# Redesigning a minibinder for a Mycobacteroides abscessus hydrolase

Our target was an alpha/beta hydrolase fold protein from Mycobacteroides abscessus.

Target sequence: MTRWLLLRGLSREKRHREQFPQIREHTILAQTANNPDLDLDALARRWAQYLQSQRPSSAGVVRQIAAAVTFRMPRHIDTPLLILTALRDRIVSSSASHAIATRYGGPIAVHPTAGHDIPLDDGARIAEQVKQWIG

Starting binder: LPPGTRVTVESRIYPVRDDDGRFLAQVWRVRLERPDGSTISLPVLVPALGRNPRAADEQAARLRRLLQR

Modelled complex:
């Protein structure tokens, strides 16, 4: 039921054609980003423009999905793997990230306050974690 | 990072299976090339919503810039 109410709100705003992709991106960003210093309106405008100016063709989308489906995570990863997760992620539970870390044996970096989009919320901390890992 | 280190960040989105089922993950492949020619490659995995590829590339480019600081 909650997904229907969200979709219904997006449908109403579809009648303002210039604003629909921007409002959709803003709605997603409000759920995925927690950093109060982010200008979500500016981000939503920019990311919505990507969809309008470079809408992928149906054939392009199919090729992208096919590549994703045929590209499998190996049973064993021979290279180091760093997994990032956020405790305040409202989209994907951090338990999924922990399960992947257990399966492949890679370290997991847990961000205490970031949302789903950790690069937006605290990209500098990601860079620090990567630098410390590779030494 | 040591001076003269070259940083490349690429991103790709693909399905990942865990105990709760399947979801999309974004992998940023961070590649470092040192001045002596040695290389390090570190995949960084983040769960994803299947976002627009250009938005994912923008995030990858931002990480590259932060690493080069």
């Amino acid at each position: 039921m909650t997904r229907w109410l969200l979709l219904r709100g997006l449908s109403r705003e579809k009648r303002h054609r210039e604003q629909f992709p921007q409002i959709r991106e803003h709605t997603i960003l409000a759920q995925t980003a927690n950093n109060p210093d982010l200008d979500l309106d500016a981000l939503a405008r920019r990311w919505a423009q990507y969809l309008q100016s470079q809408r992928p063709s149906s054939a392009g989308v199919v090729r992208q999905i096919a590549a994703a489906v045929t590209f499998r995570m190996p049973r064993h990863i021979d290279t180091p793997l760093l997994i990032l997760t956020a405790l305040r992620d409202r989209i994907v539970s951090s338990s999924a990230s922990h399960a992947i870390a257990t399966r492949y044996g890679g370290p997991i970096a847990v961000h205490p306050t970031a949302g789903h989009d950790i690069p937006l919320d605290d990209g500098a901390r990601i860079a620090e974690q990567v630098k410390q890992w590779i030494g | 990072l040591p001076p003269g280190t070259r940083v490349t960040v690429e991103s790709r989105i693909y399905p990942v299976r865990d105990d709760d089922g399947r979801f999309l993950a974004q992998v940023w492949r961070v590649r470092l090339e040192r001045p002596d020619g040695s290389t390090i490659s570190l995949p960084v995995l983040v769960p994803a919503l299947g976002r627009n590829p250009r938005a994912a590339d923008e995030q990858a480019a931002r990480l590259r810039r932060l690493l080069q600081r």

Every structure and binding outcome here came from computation, and none was measured.

## Round 1: L45A/R54E

We began with the binder's strand residue L45, which touched target I100 and paired its backbone with target L82 and L84, and its helix residue R54, which met target Y50 and Q54. Versus the starting design, L45A/R54E was predicted to bind about equally well, and we left it behind. A45 kept the backbone pairing, which may have mattered more than the lost I100 contact.

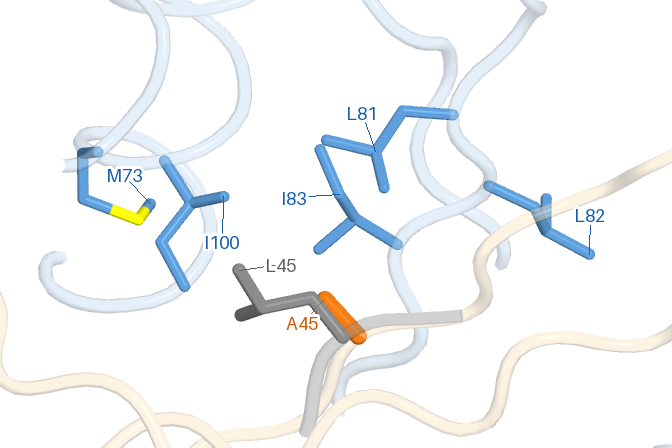
L45A beside target L81, L82 and I100, with the old side chain gray, the new one orange and target residues blue. Only one of the repeated predictions is pictured each time, with dashes for its possible hydrogen bonds; the text counts only contacts that most of the models share.

## Round 2: L45A/R51K

Next, L45A came with a change at binder loop residue R51, which touched target W47 and formed a salt bridge with target D117. This pair went down as a predicted regression. It could not be placed reliably, so no contacts explained the result, though round 1 cast suspicion on R51K.

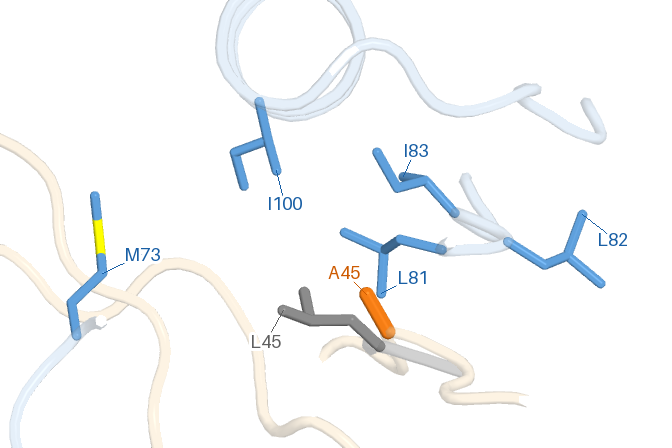
L45A near target M73, I83 and I100.

## Round 3: R12K/L67E

Binder R12, on the first strand, lay against target F71, while helix residue L67 met target A127 and V130. The prediction marked R12K/L67E as strongly affinity-reducing, and no dependable complex emerged. A charge facing that nonpolar patch was a plausible cause, although neither change was isolated.

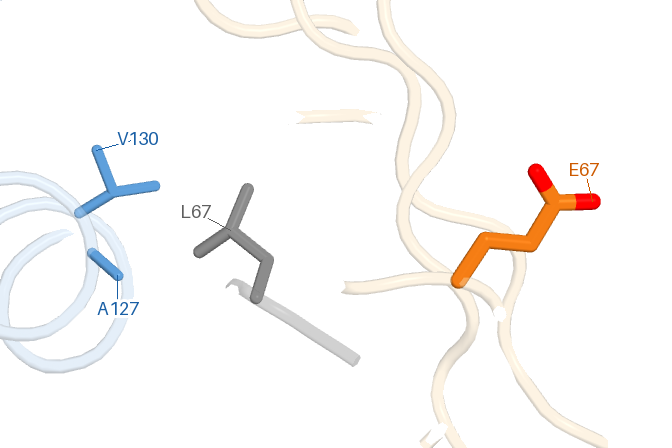
L67E, overlaid on the earlier pose, near target A127 and V130.

## Round 4: R54L/A55I/E58P

In the binder's helix, R54 touched target Y50 and Q54, A55 touched target W47, and E58 made polar bonds to target R46, W47 and Y50. Carrying R54L/A55I/E58P, the binder was expected to bind far worse. Its placement was uncertain, but proline could have both disrupted the helix and removed those polar bonds.

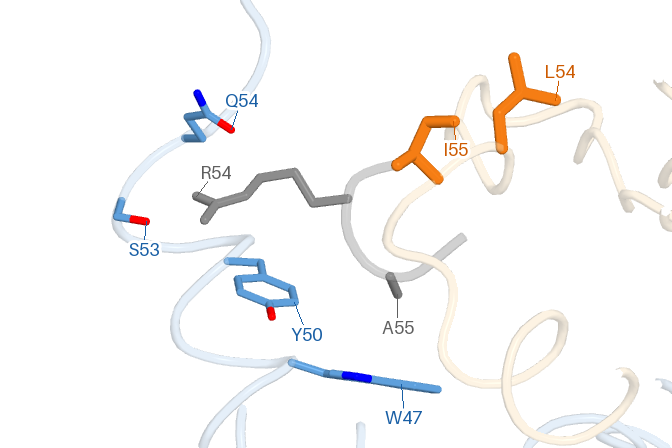
R54L and A55I, overlaid on the earlier pose, near target W47, Y50 and Q54.

## Round 5: P47M/L66E

The binder's loop residue P47 rested against target H116, and its helix residue L66 against target G123. P47M/L66E left predicted affinity about where it was, so we kept the starting design. M47 only grazed the target and E66 met target A124, while a new bond from binder L49's backbone to target H116 perhaps offset any loss.

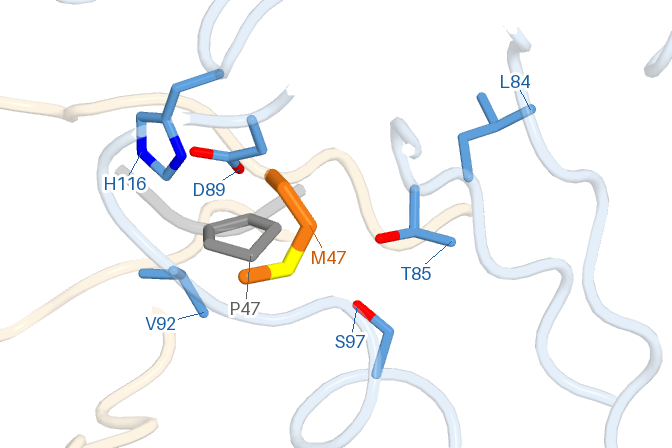
P47M near target L84, D89, S97 and H116.

## Round 6: L42R/L49R

Binder L42, on the third strand, touched target P80, L82 and W133, and loop residue L49 touched target H116. Versus the best design so far, L42R/L49R was the stronger binder in the prediction, and we carried both changes forward. R42 lay against target W133 and I134. R49 formed salt bridges with target E25 and D117 and reached target I28 and W47. Matching that acidic patch probably helped, though the pair shared the credit.

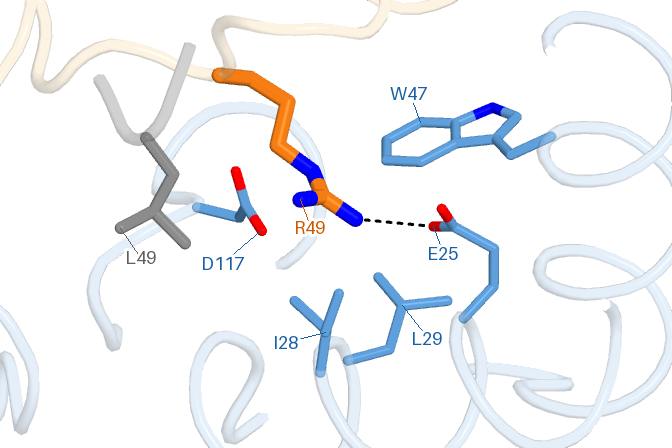
L49R near target E25, I28, W47 and D117, with the old binder overlaid on the new pose.

## Round 7: A55M

Back in the helix, the binder's small A55 sat against target W47. A55M registered as essentially no change in predicted binding and was not kept. Methionine also reached target Y50 and L51, but hydrogen bonds from binder A48 and N52 disappeared, possibly cancelling the gain.

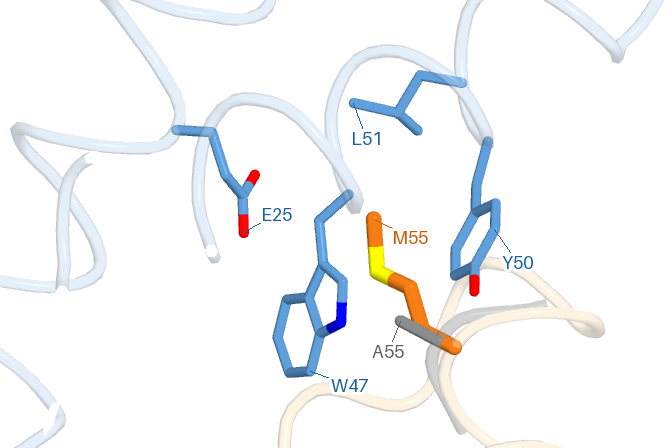
A55M near target W47, Y50 and L51.

## Round 8: P47L/R62H

Binder P47 now touched target H116 and I118, and helix residue R62 hydrogen-bonded to the backbone of target P119. P47L/R62H was computed to be affinity-reducing. L47 shifted toward target V92, A96, S97 and I100, H62 lost the hydrogen bond, and binder A48 lost its bond to target H116. Either a rearranged loop or histidine's shorter reach could have been responsible.

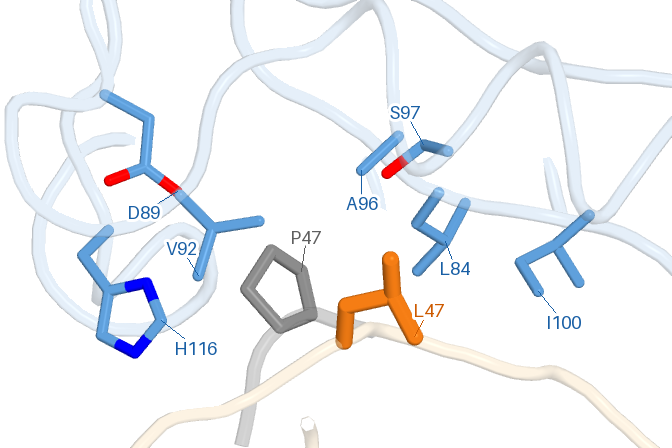
P47L near target V92, A96, I100 and H116.

## Round 9: R12K/D18P

On the binder's first strand, R12 only brushed target F71, and D18 touched target A96. With R12K/D18P, the binder was expected to bind like the best design so far, which stayed in place. K12 made no lasting contact, and P18's backbone hydrogen-bonded to target R72. This tolerance of R12K pointed back to L67E as the likelier problem in round 3.

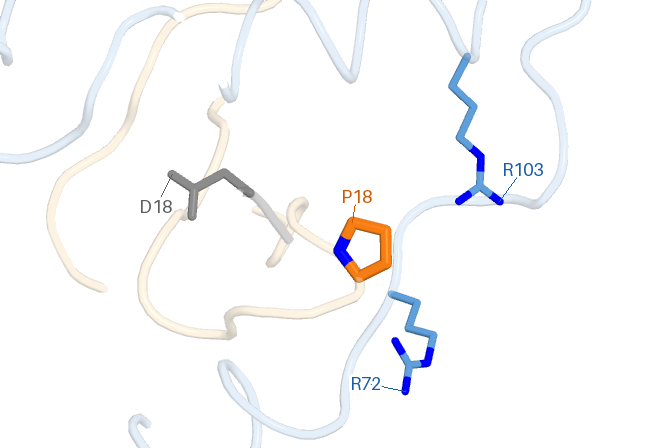
D18P near target R72 and R103, with the old binder overlaid on the new pose.

## Round 10: L1F/I13V/R49K

The binder's terminal L1 and strand residue I13 skimmed target K131 and F71, respectively, while R49 bridged target E25 and D117. L1F/I13V/R49K weakened predicted affinity. F1 settled against target K131, V13 had no stable contact, and K49 lost the salt bridges. Positive charge alone may have been insufficient without arginine's broad, forked tip, although R49K was not tested alone.

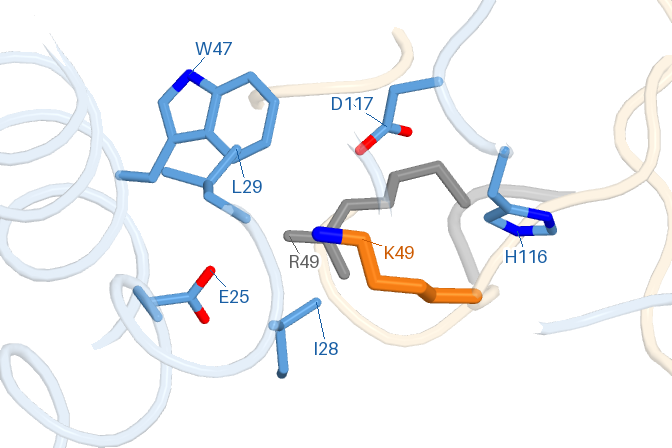
R49K near target E25, W47, H116 and D117.

## Round 11: R22D/L45Y

Binder R22, on the second strand, had no regular partner, while L45 nestled among target M73, L81, I83 and I100. Against the best design so far, R22D/L45Y was modelled as a comparable binder and was not adopted. Y45 reached target S97 and preserved the backbone pairing, again suggesting latitude in this side chain.

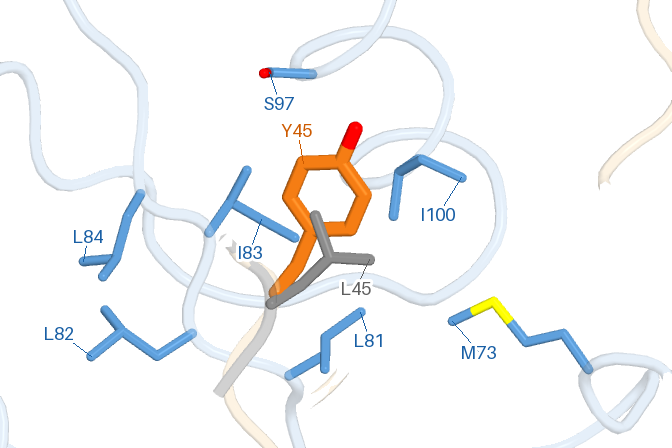
L45Y near target L81, I83, S97 and I100.

## Round 12: R42E

Then came a charge reversal at binder R42, which lay along target W133 and I134. R42E came out as a large predicted regression, with no trustworthy bound arrangement. Since both leucine and arginine had been accommodated, glutamate perhaps offered too little nonpolar surface or was repelled by the target's nearby carboxyl terminus.

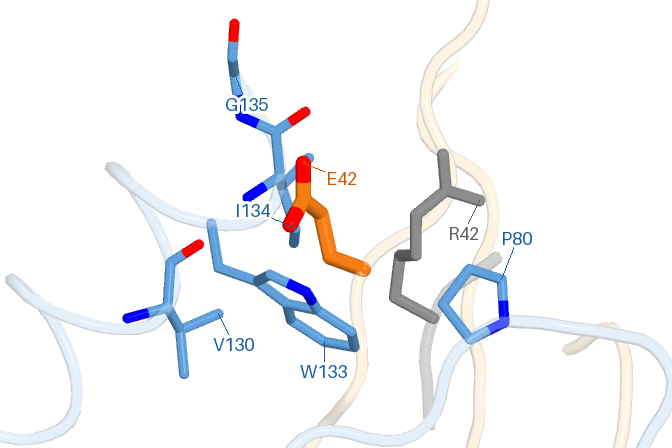
R42E, overlaid on the earlier pose, near target W133, I134 and G135.

## Round 13: F23L

The ring of binder F23, on the second strand, touched target V92 and A96. The prediction classed F23L as roughly affinity-neutral, and phenylalanine stayed. L23 made no persistent contact, but neighbouring binder L24 picked up target V92, perhaps compensating.

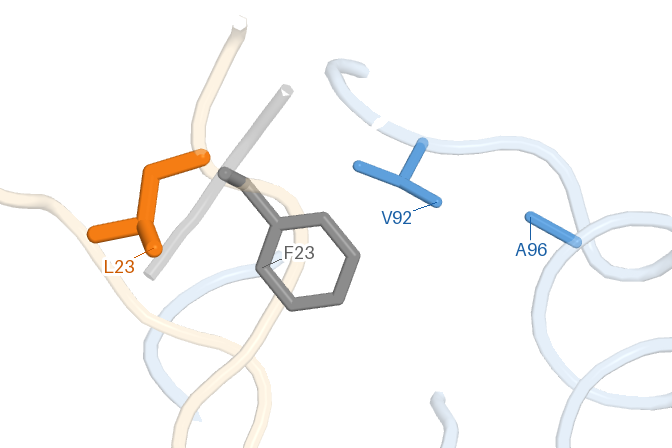
F23L near target V92 and A96.

## Round 14: P15I/D18T/L45A

Across the binder's strands, P15 touched target A68 and F71, D18 touched target A96, and L45 met target M73, L81, I83 and I100. Carrying P15I/D18T/L45A, the binder was predicted to bind better, and all three changes went forward. I15 paired its backbone with target F71 and M73, T18 met target A99, I100 and R103, and A45 kept its backbone bonds. Proline lacks an amide hydrogen, so replacing it plausibly opened the strand for pairing, though no variant isolated that effect.

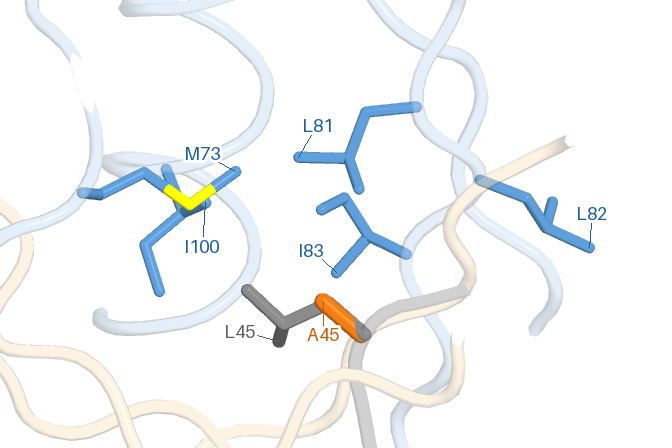
L45A near target M73, L81, I83 and I100.

## Round 15: P43L

Binder P43, on the third strand, touched target P80 and L81 and paired its backbone with target L82. P43L greatly improved predicted affinity, and we kept it. L43 lay against target T79 and L81, retained the pairing and added a backbone hydrogen bond to target P80. Here the credit belonged to one change, most likely because leucine supplied the amide hydrogen needed to extend the pairing between the proteins.

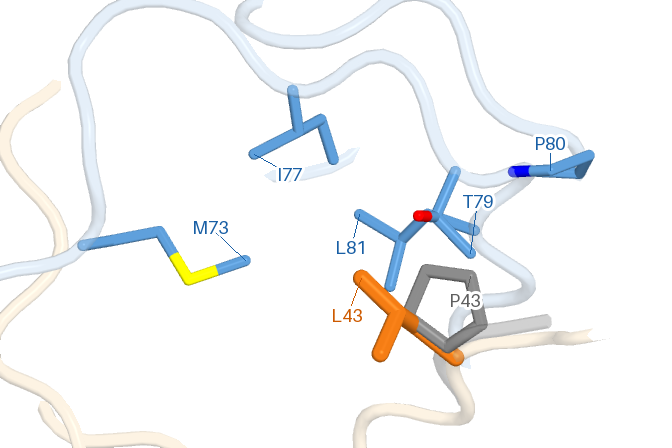
P43L near target I77, T79, P80 and L81.

## Round 16: R54Q/L66R

In the binder's helix, R54 touched target Y50 and Q54 and hydrogen-bonded to target S53, while L66 sat against target G123. Versus the best design so far, R54Q/L66R was predicted to be the weaker binder. Q54 made only glancing contact, R66 spread onto target A124 and A127, and binder R62 lost its bond to target P119. Either change could have contributed.

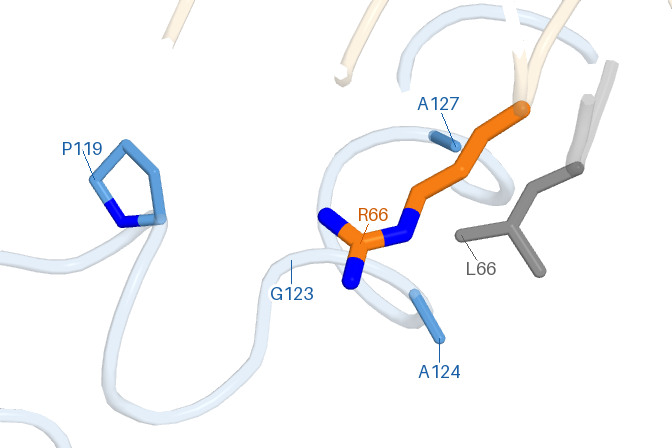
L66R near target P119, G123, A124 and A127.

## Round 17: R17D/W28F

Binder R17, on the first strand, sat near the like-charged target R72, and W28, on the second, touched target P119 and I126. R17D/W28F went down as a step backward in predicted binding. D17 scarcely reached target R72 or R103, and F28 lost target I126. The smaller ring may have cost more than relieving the repulsion gained.

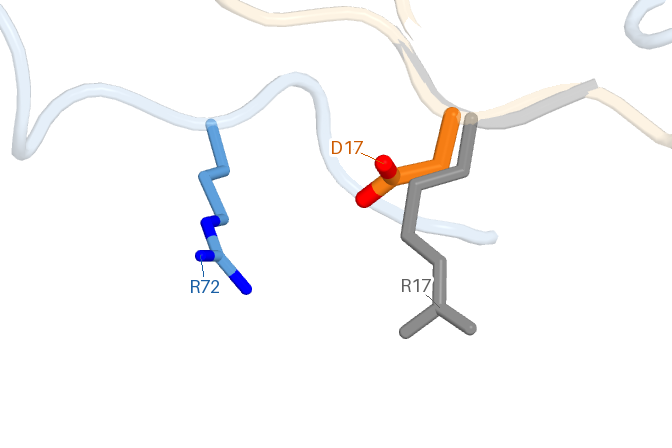
R17D near target R72.

## Round 18: L66R

Now L66R came alone, replacing the binder leucine that touched target G123 and bonded through its backbone to target K131. The computed verdict was affinity-reducing. R66 again reached target A124 and A127, while binder R62 lost its bond to target P119 and approached target R46. Because glutamate had been tolerated in round 5's pair, the trouble may have been extra positive charge displacing R62.

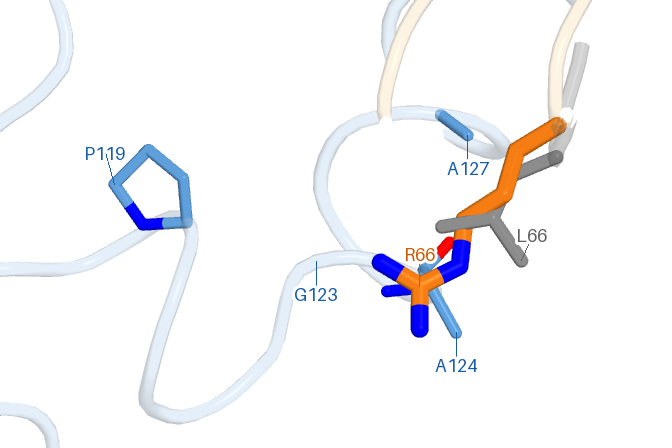
L66R beside target P119, G123, A124 and A127.

## Round 19: N52P

Binder N52, in the loop before the helix, touched target L51 and hydrogen-bonded to the backbone of target W47. With N52P, the binder was expected to bind worse than the best design so far. P52 kept the L51 contact but lost the bond, and binder P47 left target H116 and I118, suggesting that proline had also reshaped the loop.

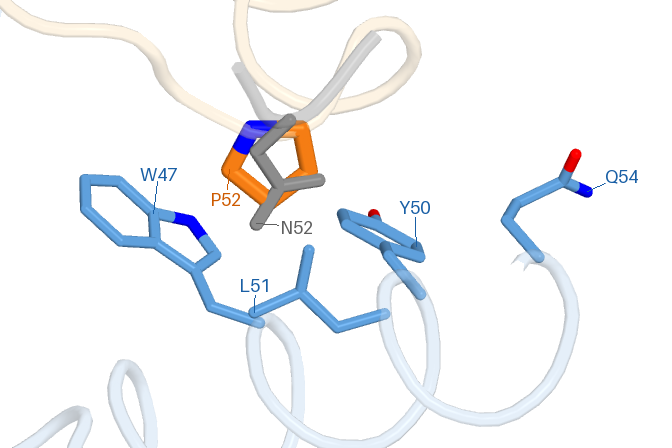
N52P near target W47, Y50, L51 and Q54.

## What the predictions favored

The best design overall came from round 15 and carried P15I/D18T/L42R/P43L/L45A/L49R. It was predicted to bind far better than the start, with a confidently modelled interface.

Final binder: LPPGTRVTVESRIYIVRTDDGRFLAQVWRVRLERPDGSTISRLVAVPARGRNPRAADEQAARLRRLLQR

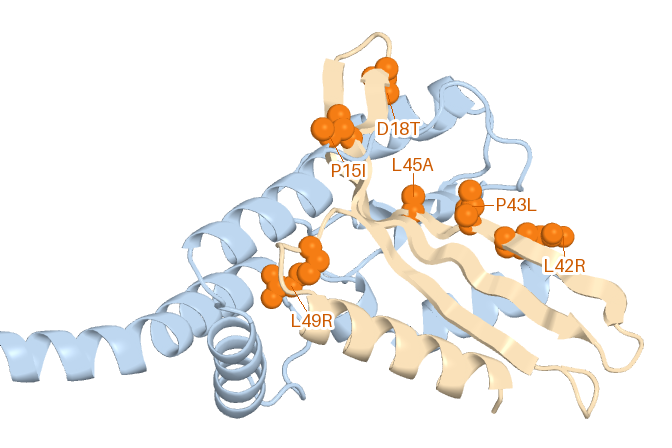
The whole final complex, with the target pale blue, the binder pale orange and side chains that differ from the start as orange spheres.

So what did this target want? First, the predictions favored binder strands free to pair through their backbones: position 15 with target F71 and M73, and positions 43 and 45 with target P80, L82 and L84. Isoleucine at 15 and leucine at 43 supplied amide hydrogens that proline could not, while 45 accommodated small and large side chains.

Second, they favored arginine at binder position 49, facing target E25 and D117, and a side chain with a long nonpolar stretch at 42, beside target W133 and I134. The best design also retained hydrophobic W28, L66 and L67 along the target surface from P119 to V130, P47 in its loop, and polar N52, E58 and R62 for hydrogen bonding.

Finally, the predictions argued most directly against glutamate at binder position 42, arginine at 66 and proline at 52. With less certainty, because the changes came in groups, they also disfavored glutamate at 67, proline at 58, lysine at 49 and a smaller ring at 28.